A single tryptophan sits on a strand in the target, a PepSY domain-containing protein from an unclassified Mesorhizobium, with acidic residues on either side. That strand, together with nearby helices and loops, forms the site for a 126-residue nanobody. Every structure and outcome here is a computed prediction, and none comes from a laboratory measurement.

Target sequence: MNDNEADERVAFALGITVEELAELDWDITDNSSDDGLLYSYIVTVQPDGPPHIVDKIDGLDPATLSVHIDANVFDEPDGPEEE

Starting nanobody: DVQLVESGGGLVQAGGSLRVSCAASGRTSSLMIMGWFRQAPGKEREFVAAIFTPIDATYYADSVKGRFTISRDSAKNTVYLQMNSLKPEDTAVYYCAASERFSRRGERNPNGYRYWGQGTQVTVSS

This is the structural model for those sequences.
């Protein structure tokens, strides 16, 4: 079974396609309080990723190669017409 | 600052089933990935299965796909590995692993996991 839903949610949050995200080495951590309140997730990409894809990621910090994505990125979307 | 404790290992005949469990304690709310590795004597530790906790997306080694199922009880921070159709070559110490960082390309690599349990022995007799 192909379980790439995590990839789909992250790619959408970064503003790139799943195919483009598949070209990157990336990791994800949560950004939460000590009590477990989730503020966001932090996605970090490796520095030698394809520039034409990395340049598409809005808000990527050039010093850390990281960006915050919304805490609700893995929540169920609001129906099929959300776009 | 996360502790992982495996349980449920034992001796089973080939063709049988066994379920192992991994309970996480400590600072568990930040765990992004939990999984299972195994190591037979004289071999390197090899990936078995993992679960990405925000949506319970699952990943399996080819050698166990269709026979093993990883699952999670999010309320208890416990991960299970249901092992069906067991073969003697499944004999190994099974280790639970976890990390606050999910590396998409590293879920199959032991170096991608920060926390490890002490292991539970699974022995499959012919």

Residues are numbered sequentially along each chain, not by an antibody scheme. The nanobody's CDR3 loop runs beside the target's Trp26 and Ile28, CDR2 covers Ala6 and Phe74, and CDR1 reaches Asp30. Each mutant is built on, and compared with, the baseline: the best design so far, initially the starting nanobody.

## Glycine at position 30

S30G, in CDR1, leaves predicted binding essentially unchanged. The binder's Ser30 forms a hydrogen bond with the target's Asp30, whereas glycine, with no side chain, hardly reaches it. That bond seems to add little, perhaps because water can satisfy both partners about as well. The baseline keeps its serine.

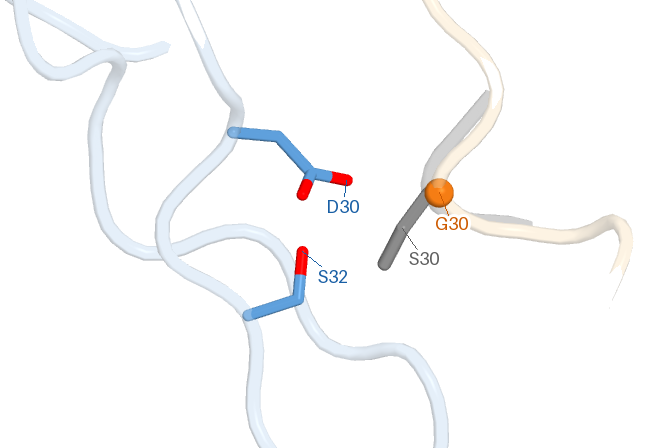
S30G near the target's Asp30 and Ser32, with the old side chain in gray, the new one in orange and target residues in blue. Each close-up shows one of several predicted models, with close polar atoms joined by dashes; the discussion ignores those that don't recur across predictions.

## Positions 58 and 102

With T58Y + F102G, predicted affinity falls sharply. Thr58 in CDR2 only grazes the target's Asp3, but Phe102 in CDR3 rests against Ile28 and shares a backbone hydrogen bond with it. The mutant has no reliable docked structure. Trading an aromatic ring for flexible glycine is the likelier cause, though the two replacements are not tested separately. Neither is kept.

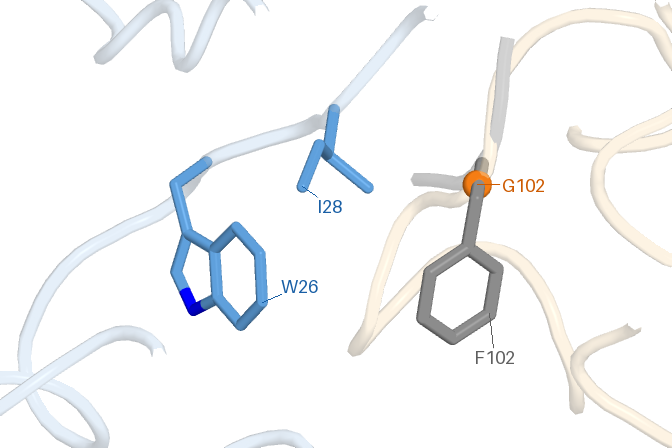
The F102G replacement beside the target's Trp26 and Ile28.

## Leucine at position 52

Predicted binding is weaker with F52L, in CDR2. The binder's Phe52 lies against a hydrophobic patch made of the target's Ala6, Ile28 and Phe74, while leucine merely brushes Ala6. The binder's Ile55 picks up a contact with the target's Arg9, but Phe52 stays in the baseline. Being hydrophobic is apparently not enough here: the patch seems to need the reach and flat face of the ring.

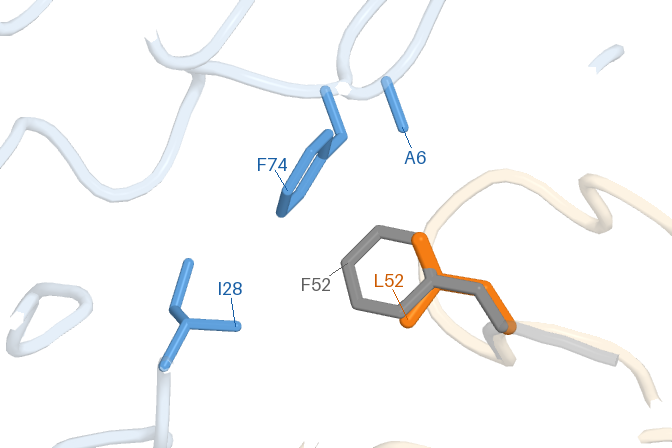
F52L with the target's Ala6, Ile28 and Phe74.

## Phenylalanine at position 104

R104F, in CDR3, is predicted to be highly damaging. Arg104 lies along the target's Asp7 and Trp26, forming a salt bridge with the first and a backbone hydrogen bond with the second. Phenylalanine touches both, plus Ala6, but makes neither bond. This suggests that nonpolar contact is a poor substitute for polar interactions beside an acidic residue, and the replacement is dropped.

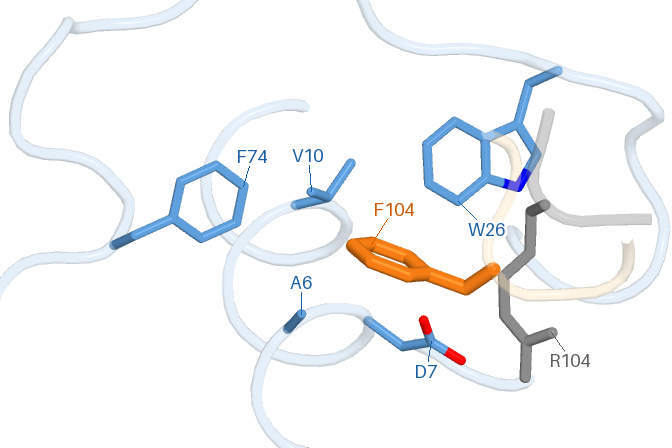
R104F among the target's Ala6, Asp7, Val10, Trp26 and Phe74.

## Positions 54 and 55

The modelled interface deteriorates badly with P54W + I55H, both in CDR2. In the baseline, Pro54 and Ile55 lean on the target's Phe74, and Ile55 also meets Glu5 and Ala6. No dependable binding mode emerges for the mutant, which is discarded. Tryptophan adds bulk and removes proline's rigidity, while histidine brings polarity to a largely hydrophobic surface. Either could be responsible.

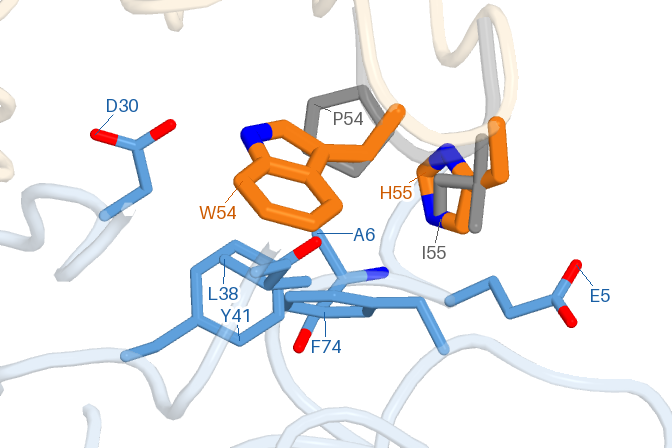
P54W + I55H laid onto the earlier design's pose, with the target's Glu5, Ala6, Asp30, Leu38, Tyr41 and Phe74.

## Positions 30 and 103

S30A + S103I is predicted to be tolerated, with no real gain. Like glycine, alanine at binder position 30 gives up the hydrogen bond to the target's Asp30. In CDR3, Ser103 only skims the target's Trp26 and Asp27, and isoleucine makes fuller contact with Asp27. A hydrocarbon side chain probably has little to offer an aspartate. The baseline is unchanged.

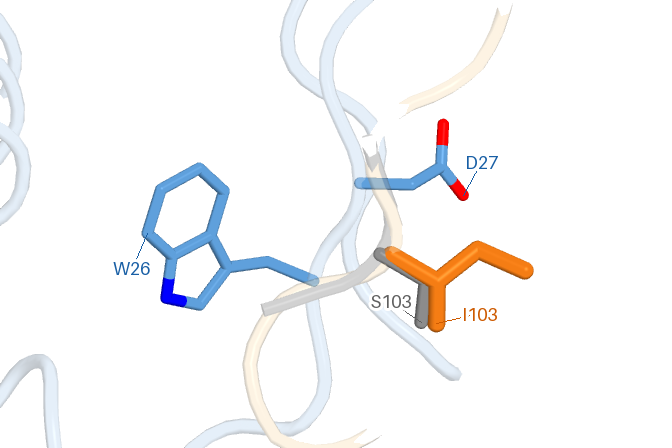
S103I next to the target's Trp26 and Asp27.

## Positions 30 and 52

For S30R + F52V, predicted binding is greatly reduced. The model cannot place this nanobody with confidence, so what becomes of Ser30's bond to the target's Asp30 and Phe52's hydrophobic contacts is unknown. Valine is even smaller than the leucine that already fell short at position 52, which makes it a plausible culprit, although arginine may contribute. Both are set aside.

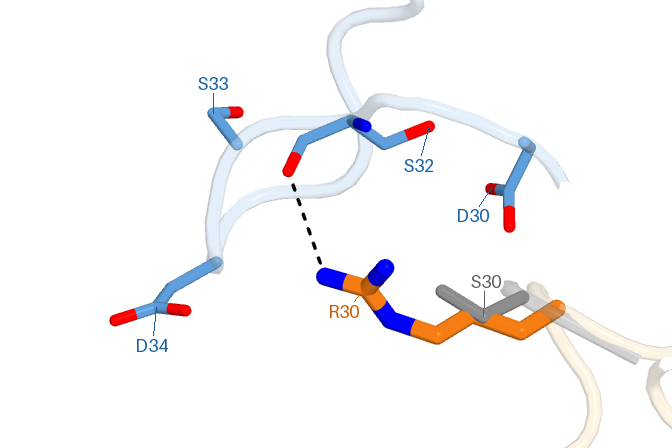
S30R near the target's Asp30, Ser32, Ser33 and Asp34.

## Positions 30 and 55

Predicted affinity rises with S30H + I55M. Where the binder's serine bonded only to the target's Asp30, histidine touches and hydrogen-bonds to both Asp30 and Ser32. In CDR2, methionine keeps isoleucine's contacts with Glu5, Ala6 and Phe74 and extends to Arg9, while the binder's Pro54 gains the target's Tyr41.

Both new side chains reach farther, which may explain the gain, but the credit cannot be divided. This mutant becomes the baseline.

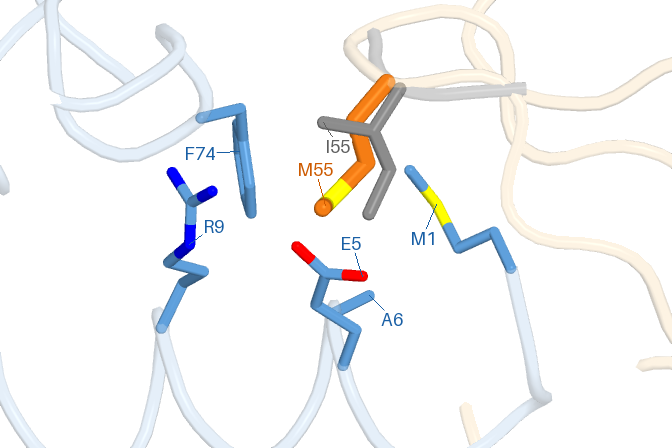
I55M with the target's Met1, Glu5, Ala6, Arg9 and Phe74.

## Histidine at position 59

Y59H, in CDR2, is predicted to be advantageous. Tyrosine and histidine both rest on the target's Asp3, so the local contacts do not explain the result.

The changes appear elsewhere. The binder's Phe102 gains contact with Trp26, Ser103 settles against Asp27, and Arg105 bonds to the backbone of Glu23. Meanwhile Phe52 leaves Ile28, and Arg104 loses its close packing against Asp7 and its backbone bond to Trp26. The smaller ring may let the loops settle differently. His59 is carried forward.

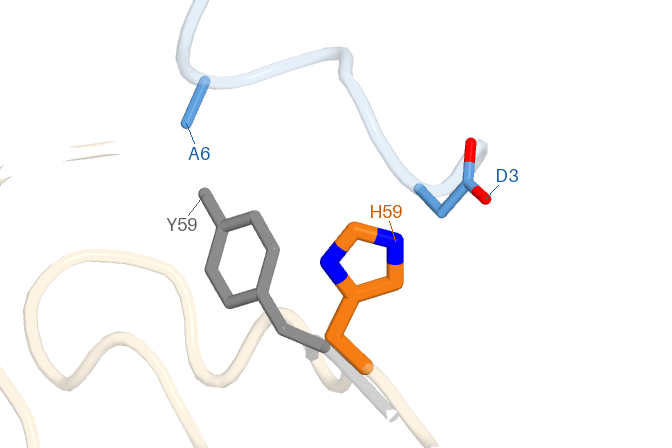
Y59H beside the target's Asp3 and Ala6.

## Positions 30 and 105

H30R + R105D makes predicted binding weaker. Arginine at binder position 30 looks well suited, forming a salt bridge with the target's Asp30 and hydrogen bonds with Ser32. In CDR3, however, Arg105 had bonded to the backbone of Ala22, Glu23 and Leu24 and lain against Asp25. Aspartate loses those bonds and puts a negative charge near Asp25. That repulsion may outweigh anything gained in CDR1, and neither replacement is adopted.

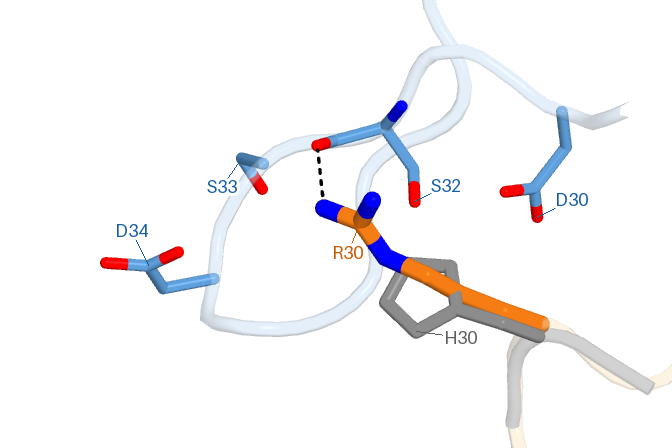
H30R with the target's Asp30, Ser32, Ser33 and Asp34.

## Positions 32 and 105

Predicted affinity drops steeply for M32Y + R105Y. In CDR1, Met32 fits against the target's Ile28, Thr29 and Tyr41. Tyrosine retains Tyr41 but turns to Asp30, forming a hydrogen bond. Tyr105 still touches the target's Asp25, yet lacks arginine's bonds to the backbone, and the binder's Phe102 loses its packing on Ile28. The new bond seems poor compensation for these losses, whichever replacement matters more. The baseline stands.

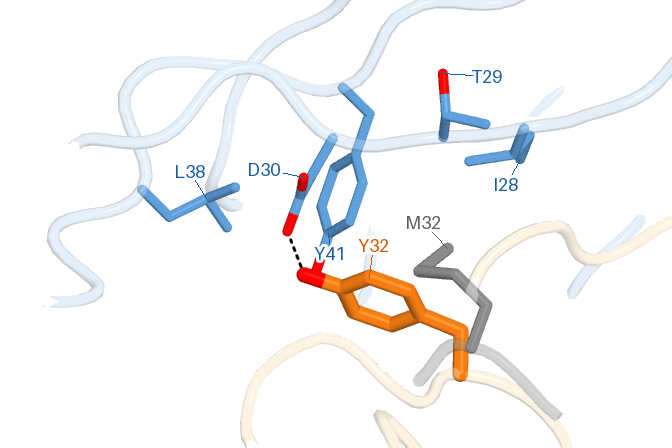
M32Y among the target's Ile28, Thr29, Asp30, Leu38 and Tyr41.

## Positions 54 and 102

P54W + F102W causes a large deterioration in the modelled interface. Trp102 preserves phenylalanine's interactions with the target's Trp26 and Ile28 and adds Ala6, and the binder's Arg104 finds the backbone of Asp3. CDR2 fares less well: Trp54 keeps Phe74 but not Tyr41, the binder's Phe52 comes away from Phe74, and Met55 leaves Arg9.

The larger rings may crowd their neighbours out of place. Both mutants containing Trp54 do badly, though neither isolates it, and this one is also discarded.

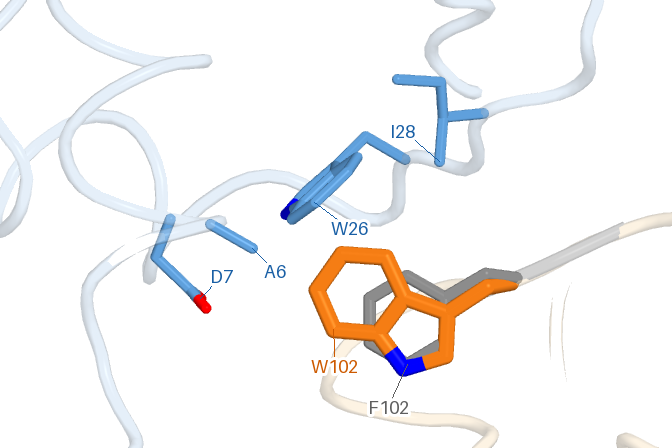
F102W with the target's Ala6, Asp7, Trp26 and Ile28.

## Positions 52 and 103

With F52Y + S103A, predicted binding is far weaker. In the baseline, Phe52 contacts the target's Ala6 and Phe74, while Ser103 touches Asp27 and bonds to the backbone of Trp26. The mutant yields no trustworthy complex and is not kept. Position 103 accepted isoleucine earlier, so suspicion falls on tyrosine's hydroxyl, which may fit poorly in the hydrophobic patch. An effect of alanine cannot be excluded.

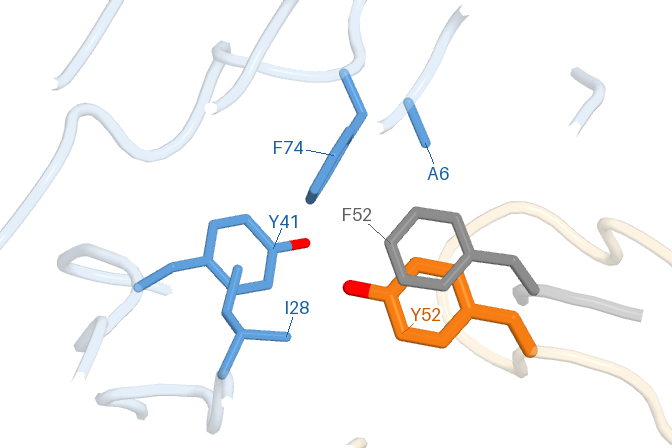
F52Y beside the target's Ala6, Ile28, Tyr41 and Phe74.

## Positions 101 and 104

R101G + R104S, both in CDR3, is predicted to be severely damaging. Arg101 lies across the target's Asp27 and Thr29 and pairs with Asp27's charge, whereas glycine scarcely touches the strand. Ser104 exchanges the salt bridge to Asp7 for contact with Trp26 and bonds to its backbone.

The nanobody shifts. Its Arg27 pairs with the target's Asp34, and Arg105 moves to Asp27, abandoning Ala22, Glu23 and Asp25. Removing two positive charges against so acidic a surface probably costs more than this rearrangement recovers. Both arginines remain in the baseline.

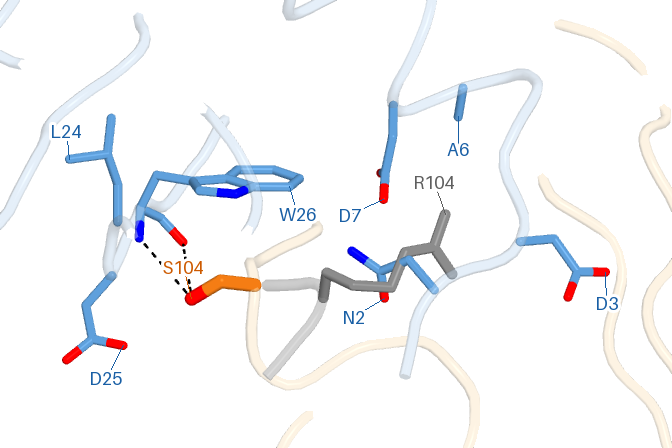
R104S with the target's Asn2, Asp3, Ala6, Asp7, Leu24, Asp25 and Trp26.

## Asparagine at position 103

Predicted binding is about the same with S103N. Asparagine keeps serine's hydrogen bond to the backbone of the target's Trp26 and adds one to Asp25. It no longer lies against Asp27, however, and the binder's Phe102 loses its packing with Trp26. The gains and losses appear to cancel, so Ser103 stays.

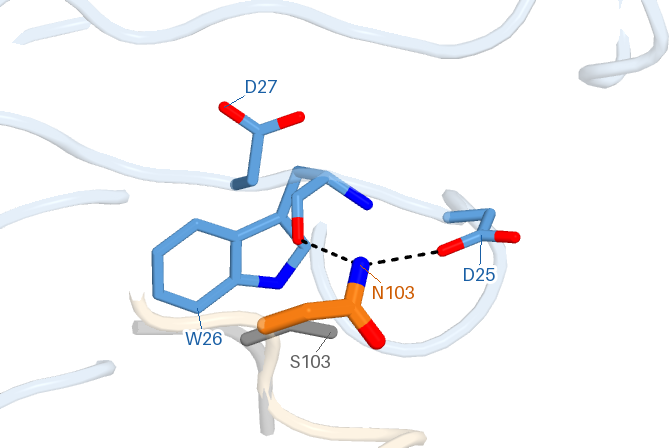
S103N alongside the target's Asp25, Trp26 and Asp27.

## Positions 55 and 104

The modelled interface improves with M55L + R104N. Leucine holds methionine's contacts with the target's Glu5, Ala6, Arg9 and Phe74, losing only Met1. Asn104 gives up the salt bridge to Asp7, but nestles against Trp26, restores the backbone-to-backbone bond with it, and hydrogen-bonds to the backbone of Leu24 and Trp26. The binder's Ser103 eases away from Asp27.

Asparagine's amide suits exposed backbone, which may be the advantage, although leucine could share the credit. Position 104 evidently need not be charged. Both replacements enter the baseline.

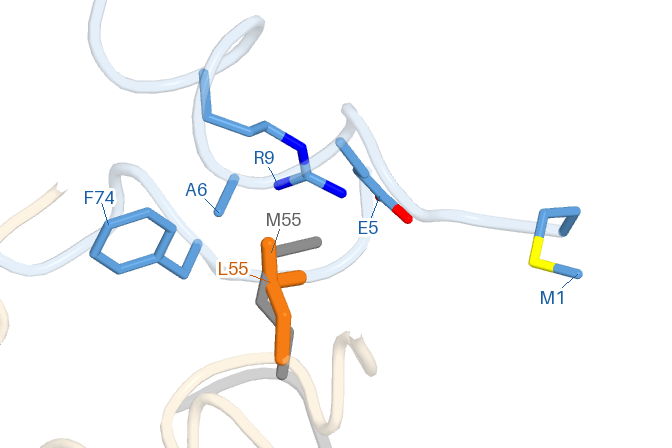
M55L with the target's Met1, Glu5, Ala6, Arg9 and Phe74.

## Positions 27 and 103

R27Y + S103F reduces predicted binding. In CDR1, Arg27 forms a salt bridge with the target's Asp34, which tyrosine replaces with a hydrogen bond. Phe103 presses against the target's Asp27, where serine made only slight contact, and the binder's Arg105 gains a salt bridge to Asp25. The contacts give no clear cause, though bulky rings may sit poorly among these aspartates. The pair is dropped.

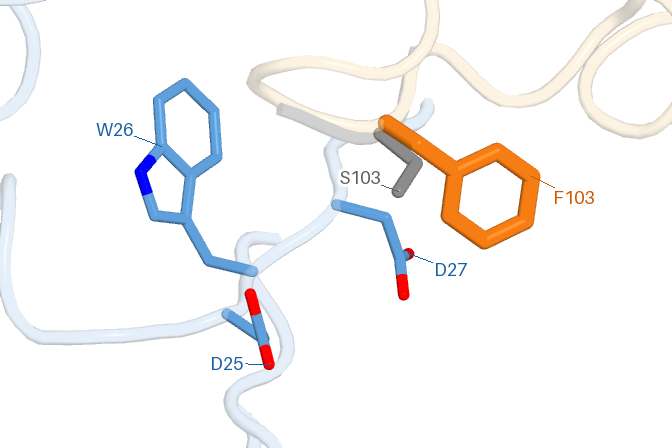
S103F near the target's Asp25, Trp26 and Asp27.

## Asparagine at position 27

R27N is predicted to be tolerated, with little change either way. The salt bridge from the binder's Arg27 to the target's Asp34 disappears, asparagine finds no lasting partner, and His30 loses its packing against the target's Ser32. That bridge therefore seems dispensable, and its loss alone is unlikely to explain the previous mutant. The baseline keeps Arg27.

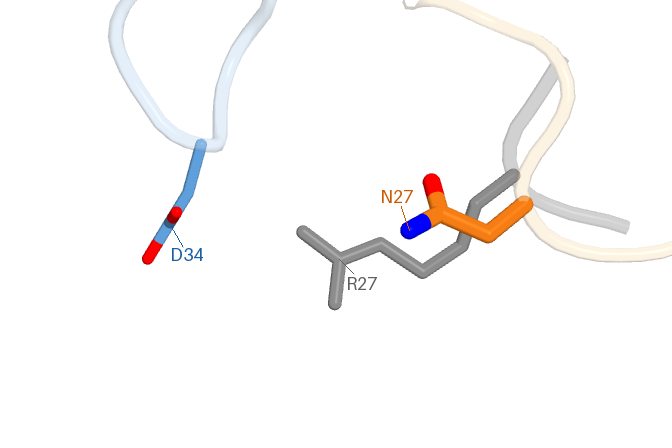
R27N beside the target's Asp34.

## The resulting design

The best design carries S30H + I55L + Y59H + R104N, with position 55 reached by way of methionine. Its predicted binding is much stronger than that of the starting nanobody, and its interface is modelled with confidence.

Final nanobody: DVQLVESGGGLVQAGGSLRVSCAASGRTSHLMIMGWFRQAPGKEREFVAAIFTPLDATHYADSVKGRFTISRDSAKNTVYLQMNSLKPEDTAVYYCAASERFSNRGERNPNGYRYWGQGTQVTVSS

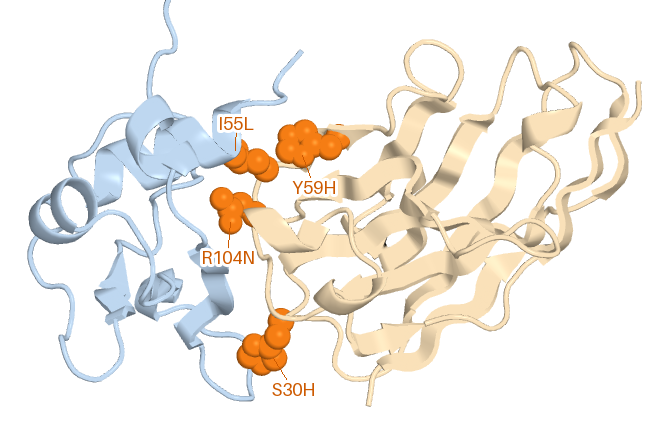
The whole final complex, with the target in pale blue, the binder in pale orange and the side chains that differ from the start as orange spheres.

## What this target wants

The predictions favor a closely fitted hydrophobic core. On the binder, that means Phe52 against the target's Ala6 and Phe74, supported by compact Pro54 and an aliphatic residue such as Leu55. Phe102 covers Trp26 and Ile28, and Met32 meets Ile28, Thr29 and Tyr41. The case for Phe52 is the most direct, since the others change only in pairs.

Around that core, they favor side chains that can bond to acidic residues and exposed backbone: Arg101 at the target's Asp27, Asn104 along Leu24 and Trp26, and Arg105 at Ala22, Leu24 and Asp25. Histidine is preferred to tyrosine at binder position 59, by Asp3, and also fits position 30, between Asp30 and Ser32. Binder positions 27, 30 and 103 accept some substitutions at little predicted cost.

The predictions argue against shrinking Phe52 or putting phenylalanine at position 104. Less directly, they discourage a hydroxyl on the ring at 52, larger rings in the core, glycine at 101 or 102, and negative charge near the target's Asp25. An added contact appears worthwhile only when the surrounding fit survives.